Side-chain chemistry of a nanobody against a Lysobacter Hpt domain protein

A helical surface that mixes charged and hydrophobic residues poses a chemical problem: a binder must cover the nonpolar side chains without depriving neighbouring charges of water or of a partner. The site studied here, on an Hpt domain protein from Lysobacter, was of this kind. All structures and binding outcomes were computed, and none was tested by experiment.

Target sequence: MKTPGFEPLSRLLRGDAARVRRVLEVFARCTGEDLQQLDRAWASRDWATIGALTHKMKSGCLQIGETSAAEGLASIEREVSAGSADDTLGRIFATTRDELDGVMMRVIAYLAYPDEAGEA

Starting nanobody sequence: QVQLQESGGGLVQAGGSLRLSCAASGSIKYIVAMGWYRQAPGKLRELVAAISDYGRSIYADSVKGRFTISRDNAKNTVYLQMNSLKAEDTAVYYCNAAPNYSRSGDQYWGQGTQVTVSS

Residues were numbered sequentially along each chain, without an antibody numbering scheme. In the starting model, the binder's CDR2 lay against target Asp98, Asp101 and Met105, its CDR3 reached from Ala28 to Ile108, and its framework met Ala112 and Tyr113. Each round altered the best design so far.

(1) Changing CDR3 Gln107 to Leu brought a decline in predicted affinity from the starting design. Glutamine had hydrogen-bonded to the backbone of target Ile108 and packed against Ala112. Leucine kept the packing but had no polar group for the bond, which probably explained the loss. Gln107 was retained.

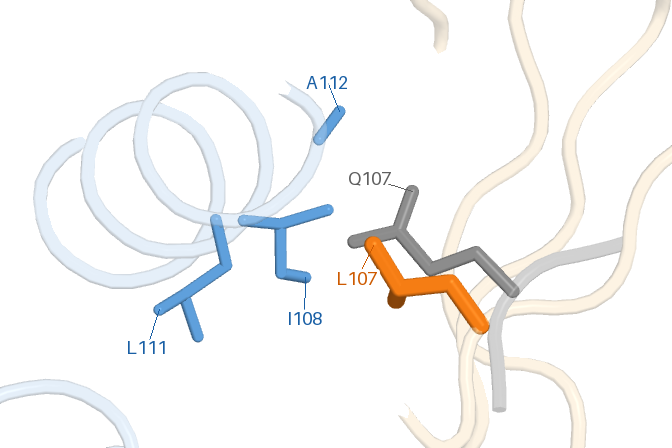
Gln107 to Leu beside target Ile108, Leu111 and Ala112, with the old side chain gray, the new one orange and target residues blue. Each close-up shows one of several predicted models, with close polar atoms joined by dashes; some don't hold up in repeat predictions, and the text doesn't count them.

(2) The Arg56 to Pro variant, in CDR2, was predicted to be a far weaker binder. Arginine had formed a salt bridge and a backbone hydrogen bond with target Asp98 and lain along Asp101, Gly102 and Met105, although close to the like charge of Arg106. Proline yielded no reliable docked structure. Its short, backbone-constraining ring may have sacrificed both reach and loop shape, and it was discarded.

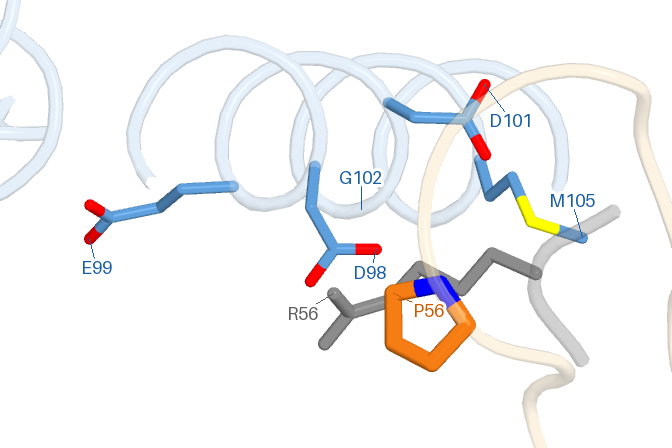
Arg56 to Pro, laid onto the earlier design's pose, with target Asp98, Asp101, Gly102 and Met105.

(3) Under Val32 to Trp (CDR1), Ser52 to Phe (CDR2) and Ala98 to His (CDR3), modelled affinity moved downward. The larger side chains all met target Ile108, with Trp32 also reaching Ala28 and Met104, Phe52 reaching Met104 and His98 reaching Ala112. However, the binder shifted, and hydrogen bonds from its residues 52, 56 and 100 to target Asp101, Asp98 and Gln36, respectively, disappeared. The added packing apparently did not compensate. No single substitution could be blamed, and none was kept.

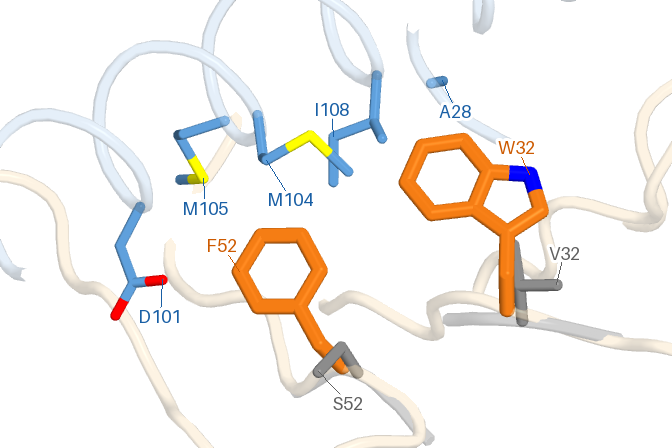
Ser52 to Phe and Val32 to Trp near target Ala28, Asp101, Met104 and Ile108, with the old binder laid onto the new pose.

(4) With CDR3 Asn100 changed to Gln, predicted binding was impaired. The longer amide kept the hydrogen bond to target Gln36 and added packing there, but framework Arg45 lost its bond to the backbone of target Ala112. The local contacts did not explain the decline. Asn100 remained.

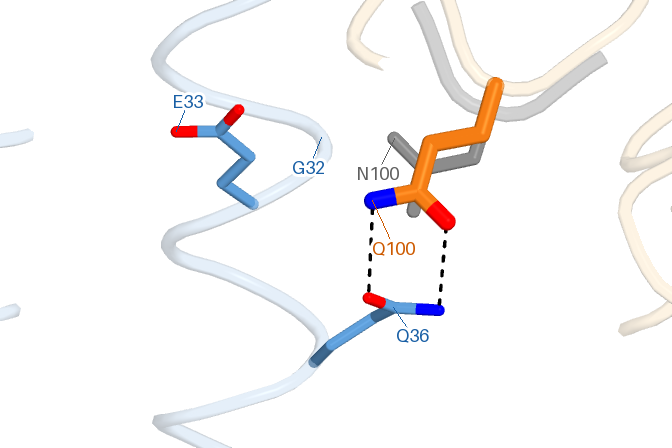
Asn100 to Gln beside target Gly32, Glu33 and Gln36.

(5) Following Ser52 to Thr, the binder was expected to hold the target far less tightly. Serine had hydrogen-bonded to target Asp101 and packed against Met105, whereas the threonine variant could not be placed with confidence. Since threonine also carries a hydroxyl, its extra methyl group suggested a shortage of room. Serine stayed.

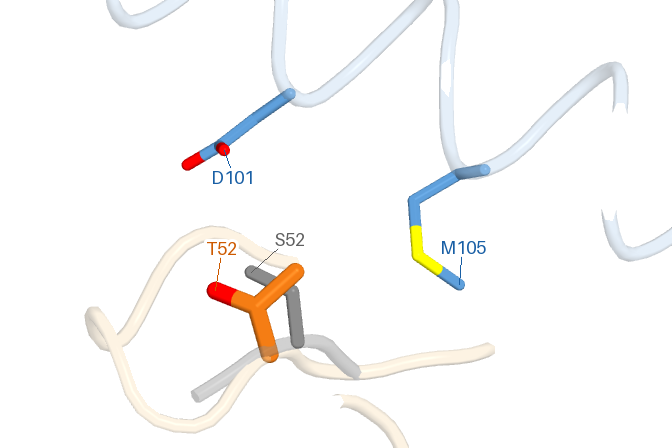
Ser52 to Thr with target Asp101 and Met105.

(6) Truncating CDR2 Tyr54 to Ala produced a decline in computed affinity. The ring had rested on target Arg97 and Asp101, while alanine only grazed Asp101. Binder Tyr101 gained contact with target Ile108, but binder Arg56 lost its bond to the backbone of Asp98. Position 54 seemed to need enough length to reach the helix, and the starting design stood.

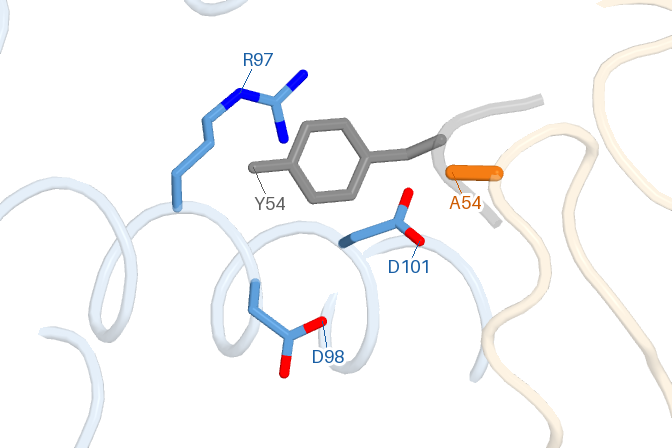
Tyr54 to Ala near target Arg97, Asp98 and Asp101.

(7) The variant combining Tyr54 to His, Arg56 to Ile and Ile58 to Glu, all in CDR2, was a stronger binder in the prediction. His54 hydrogen-bonded to target Asp101. Ile56 gave up the salt bridge to Asp98 but packed on Asp98, Asp101 and Met105. Glu58 kept isoleucine's contact with Met105, added Gly102 and formed a salt bridge with Arg106. Target Arg106 thus faced an acid in place of a nearby arginine, a plausible benefit, although no substitution was isolated. The pose also shifted, bringing binder Ala33 onto target Met105 and breaking the bond from binder Asn100 to target Gln36. All three substitutions were carried forward.

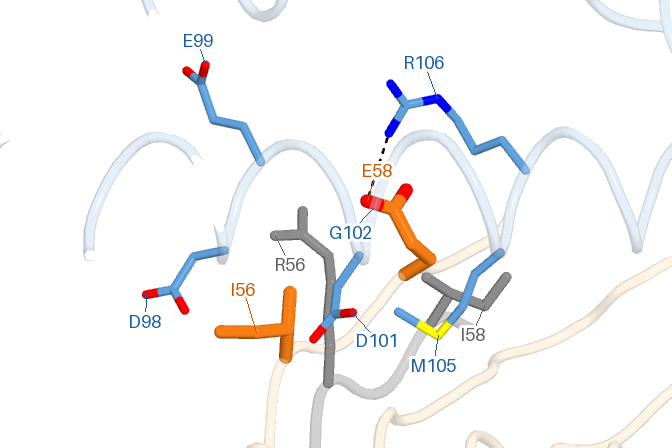
Arg56 to Ile and Ile58 to Glu against target Asp98, Asp101, Gly102, Met105 and Arg106.

(8) Under His54 to Arg, predicted affinity moved upward from that of the round 7 design. Histidine's hydrogen bond to target Asp101 gave way to salt bridges with both Asp98 and Asp101, and binder Gln107 regained its bond to the backbone of target Ile108. A long cationic side chain appeared to suit the paired acids, despite lying against the like-charged target Arg97. This became the best design so far.

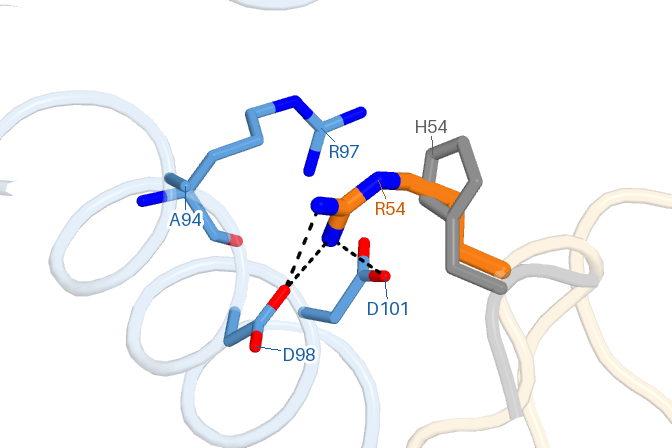
His54 to Arg among target Arg97, Asp98 and Asp101.

(9) After Ile56 to Leu, modelled binding was severely impaired. Isoleucine had packed on target Asp98, Asp101 and Met105, but leucine touched only Asp101, and binder Glu58 lost contact with target Gly102. As the two residues are isomers, shape was the likely cause, with branching next to the backbone fitting this surface better. Ile56 was kept.

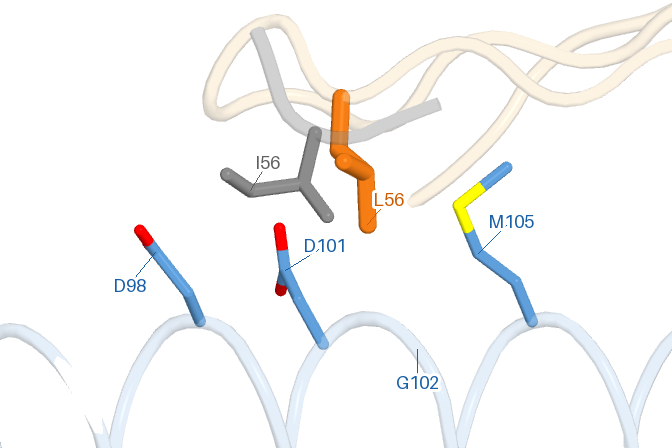
Ile56 to Leu beside target Asp98, Asp101, Gly102 and Met105.

(10) Following Tyr101 to Phe in CDR3, the binder was predicted to bind about as tightly as the best design so far. Tyrosine had hydrogen-bonded to target Asp101 and packed on Met104 and Ile108. Phenylalanine, lacking the hydroxyl, settled against Ala28, Arg29, Ile108 and Leu111. The new packing may have offset the lost bond, and the substitution was not adopted.

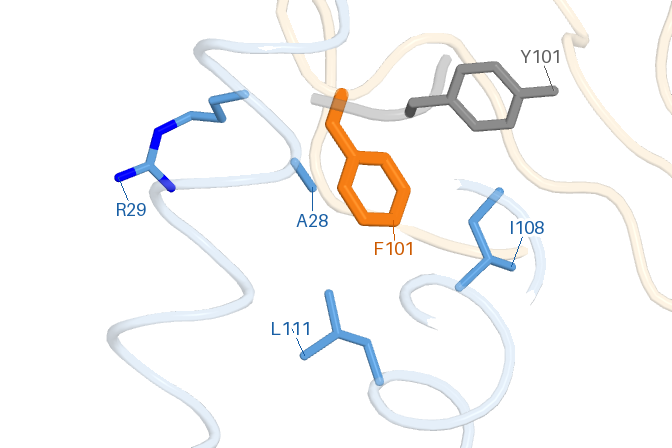
Tyr101 to Phe with target Ala28, Arg29, Ile108 and Leu111, the old binder laid onto the new pose.

(11) Changing CDR3 Ser102 to Gly gave no real departure in computed affinity. Serine had packed against target Arg29 and Gly32, whereas glycine merely brushed Arg29 and Glu33. The serine contacts therefore seemed to contribute little, and the round 8 design stood.

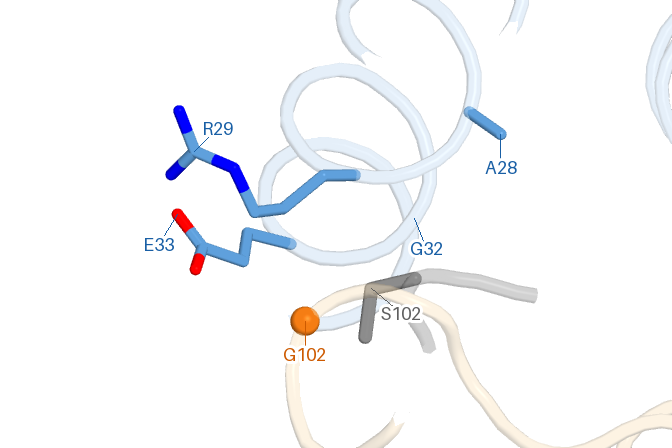
Ser102 to Gly near target Arg29, Gly32 and Glu33.

(12) The variant with Ala33 to Asp (CDR1), Ile56 to Leu and Ser102 to Gly was modelled as a much weaker binder. Residue 33 moved from target Met105 to Ile108, placing a charge against a hydrocarbon side chain. Leu56 touched target Asp101 and Met105 but not Asp98, binder Glu58 again left Gly102, and binder Gly102 made only glancing contact. Leu56 alone had caused a large predicted loss, so the effect of Asp33 could not be judged. None was retained.

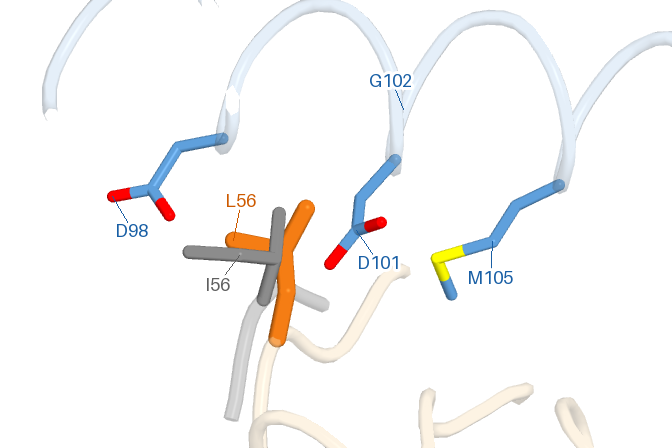
Ile56 to Leu in the combined variant, with target Asp98, Asp101, Gly102 and Met105.

(13) Under Asn100 to His, predicted affinity hardly moved. Asparagine by now scarcely reached target Gln36, while histidine packed against and hydrogen-bonded to both Gln36 and the backbone of Gly32. These contacts did not account for the flat result, though exposed hydrogen bonds often do little more than replace bonds to water. Asn100 stayed.

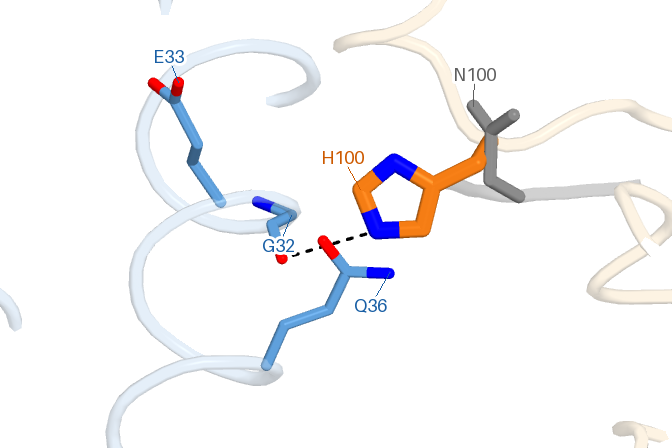
Asn100 to His beside target Gly32, Glu33 and Gln36.

(14) With Ser52 changed to Leu, computed binding was greatly impaired. Leucine still packed on target Asp101 and Met105 but lost the hydrogen bond to Asp101, and binder Glu58 lost contact with target Gly102. Together with the threonine result, this suggested that the position needed both a hydroxyl and a very small side chain. Serine was retained.

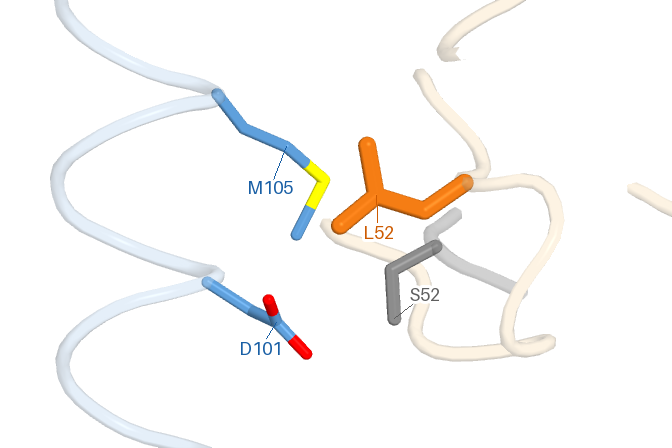
Ser52 to Leu against target Asp101 and Met105.

(15) Following Tyr101 to Trp, the binder was expected to bind more tightly. Tryptophan gave up the hydrogen bond to target Asp101, kept the packing on Met104 and Ile108, and extended it to Gly32 and Met105. The broad indole probably covered this nonpolar patch between helices more fully than tyrosine or phenylalanine had. This became the best design so far.

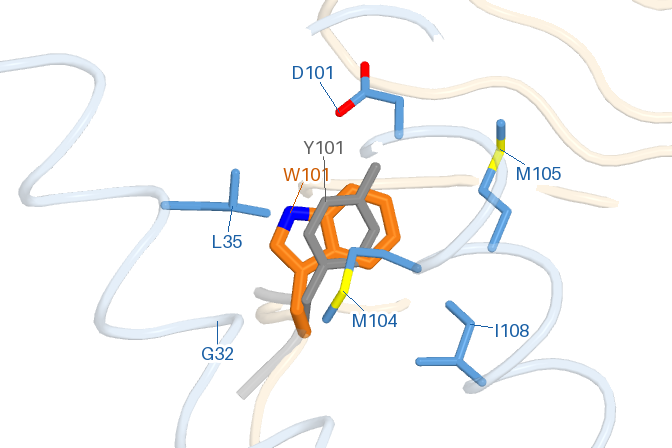
Tyr101 to Trp among target Gly32, Asp101, Met104, Met105 and Ile108.

(16) Combining Ser57 to Ala (CDR2) with Ser102 to Asp and Arg103 to Pro (CDR3) left predicted affinity about the same. Residue 57 remained only marginally in touch with target Met105. Asp102 packed on target Arg29 but lost serine's bond to its backbone. Pro103 met target Glu25, Ala28 and Leu111, where arginine had made no stable contact, while binder Ser104 lost Leu111. Gains and losses may have cancelled, and the set was not adopted.

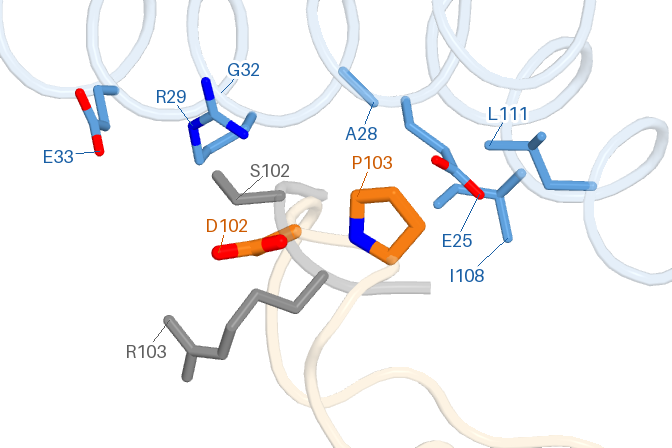
Ser102 to Asp and Arg103 to Pro near target Glu25, Ala28, Arg29 and Leu111.

The best design overall was that of round 15, carrying Tyr54 to Arg, Arg56 to Ile, Ile58 to Glu and Tyr101 to Trp. Its interface was modelled with confidence, and its predicted binding far exceeded that of the starting design.

Final nanobody sequence: QVQLQESGGGLVQAGGSLRLSCAASGSIKYIVAMGWYRQAPGKLRELVAAISDRGISEYADSVKGRFTISRDNAKNTVYLQMNSLKAEDTAVYYCNAAPNWSRSGDQYWGQGTQVTVSS

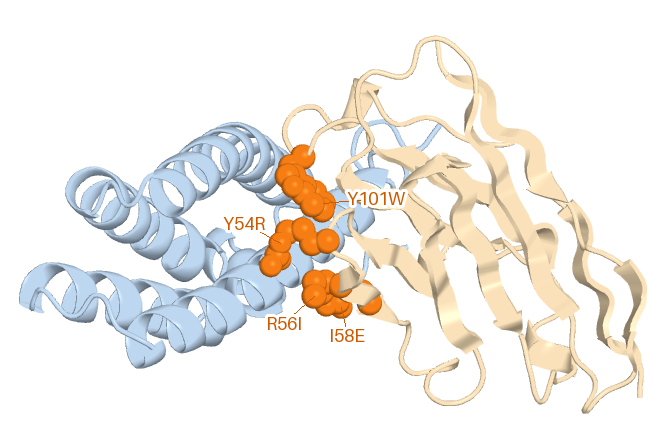
The whole final complex, with the target pale blue, the binder pale orange and side chains differing from the start as orange spheres.

The predictions favored a CDR2 closely matched to the target helix running from Asp98 to Arg106. Binder position 52 called for serine beside target Asp101, and position 54 for a long cation bridging Asp98 and Asp101. Isoleucine at 56 packed over Met105, and glutamate at 58, tested only in combination, paired with Arg106. In CDR3, the models preferred a large aromatic at 101 over target Met104, Met105 and Ile108, and glutamine over leucine at 107, while framework Tyr37, Leu47 and Trp109 covered target Ala109 and Ala112. Binder positions 100 and 102 offered no predicted gain. The substitutions to avoid, on these predictions, were anything bulkier than serine at 52, truncation at 54, and proline or even the isomeric leucine at 56.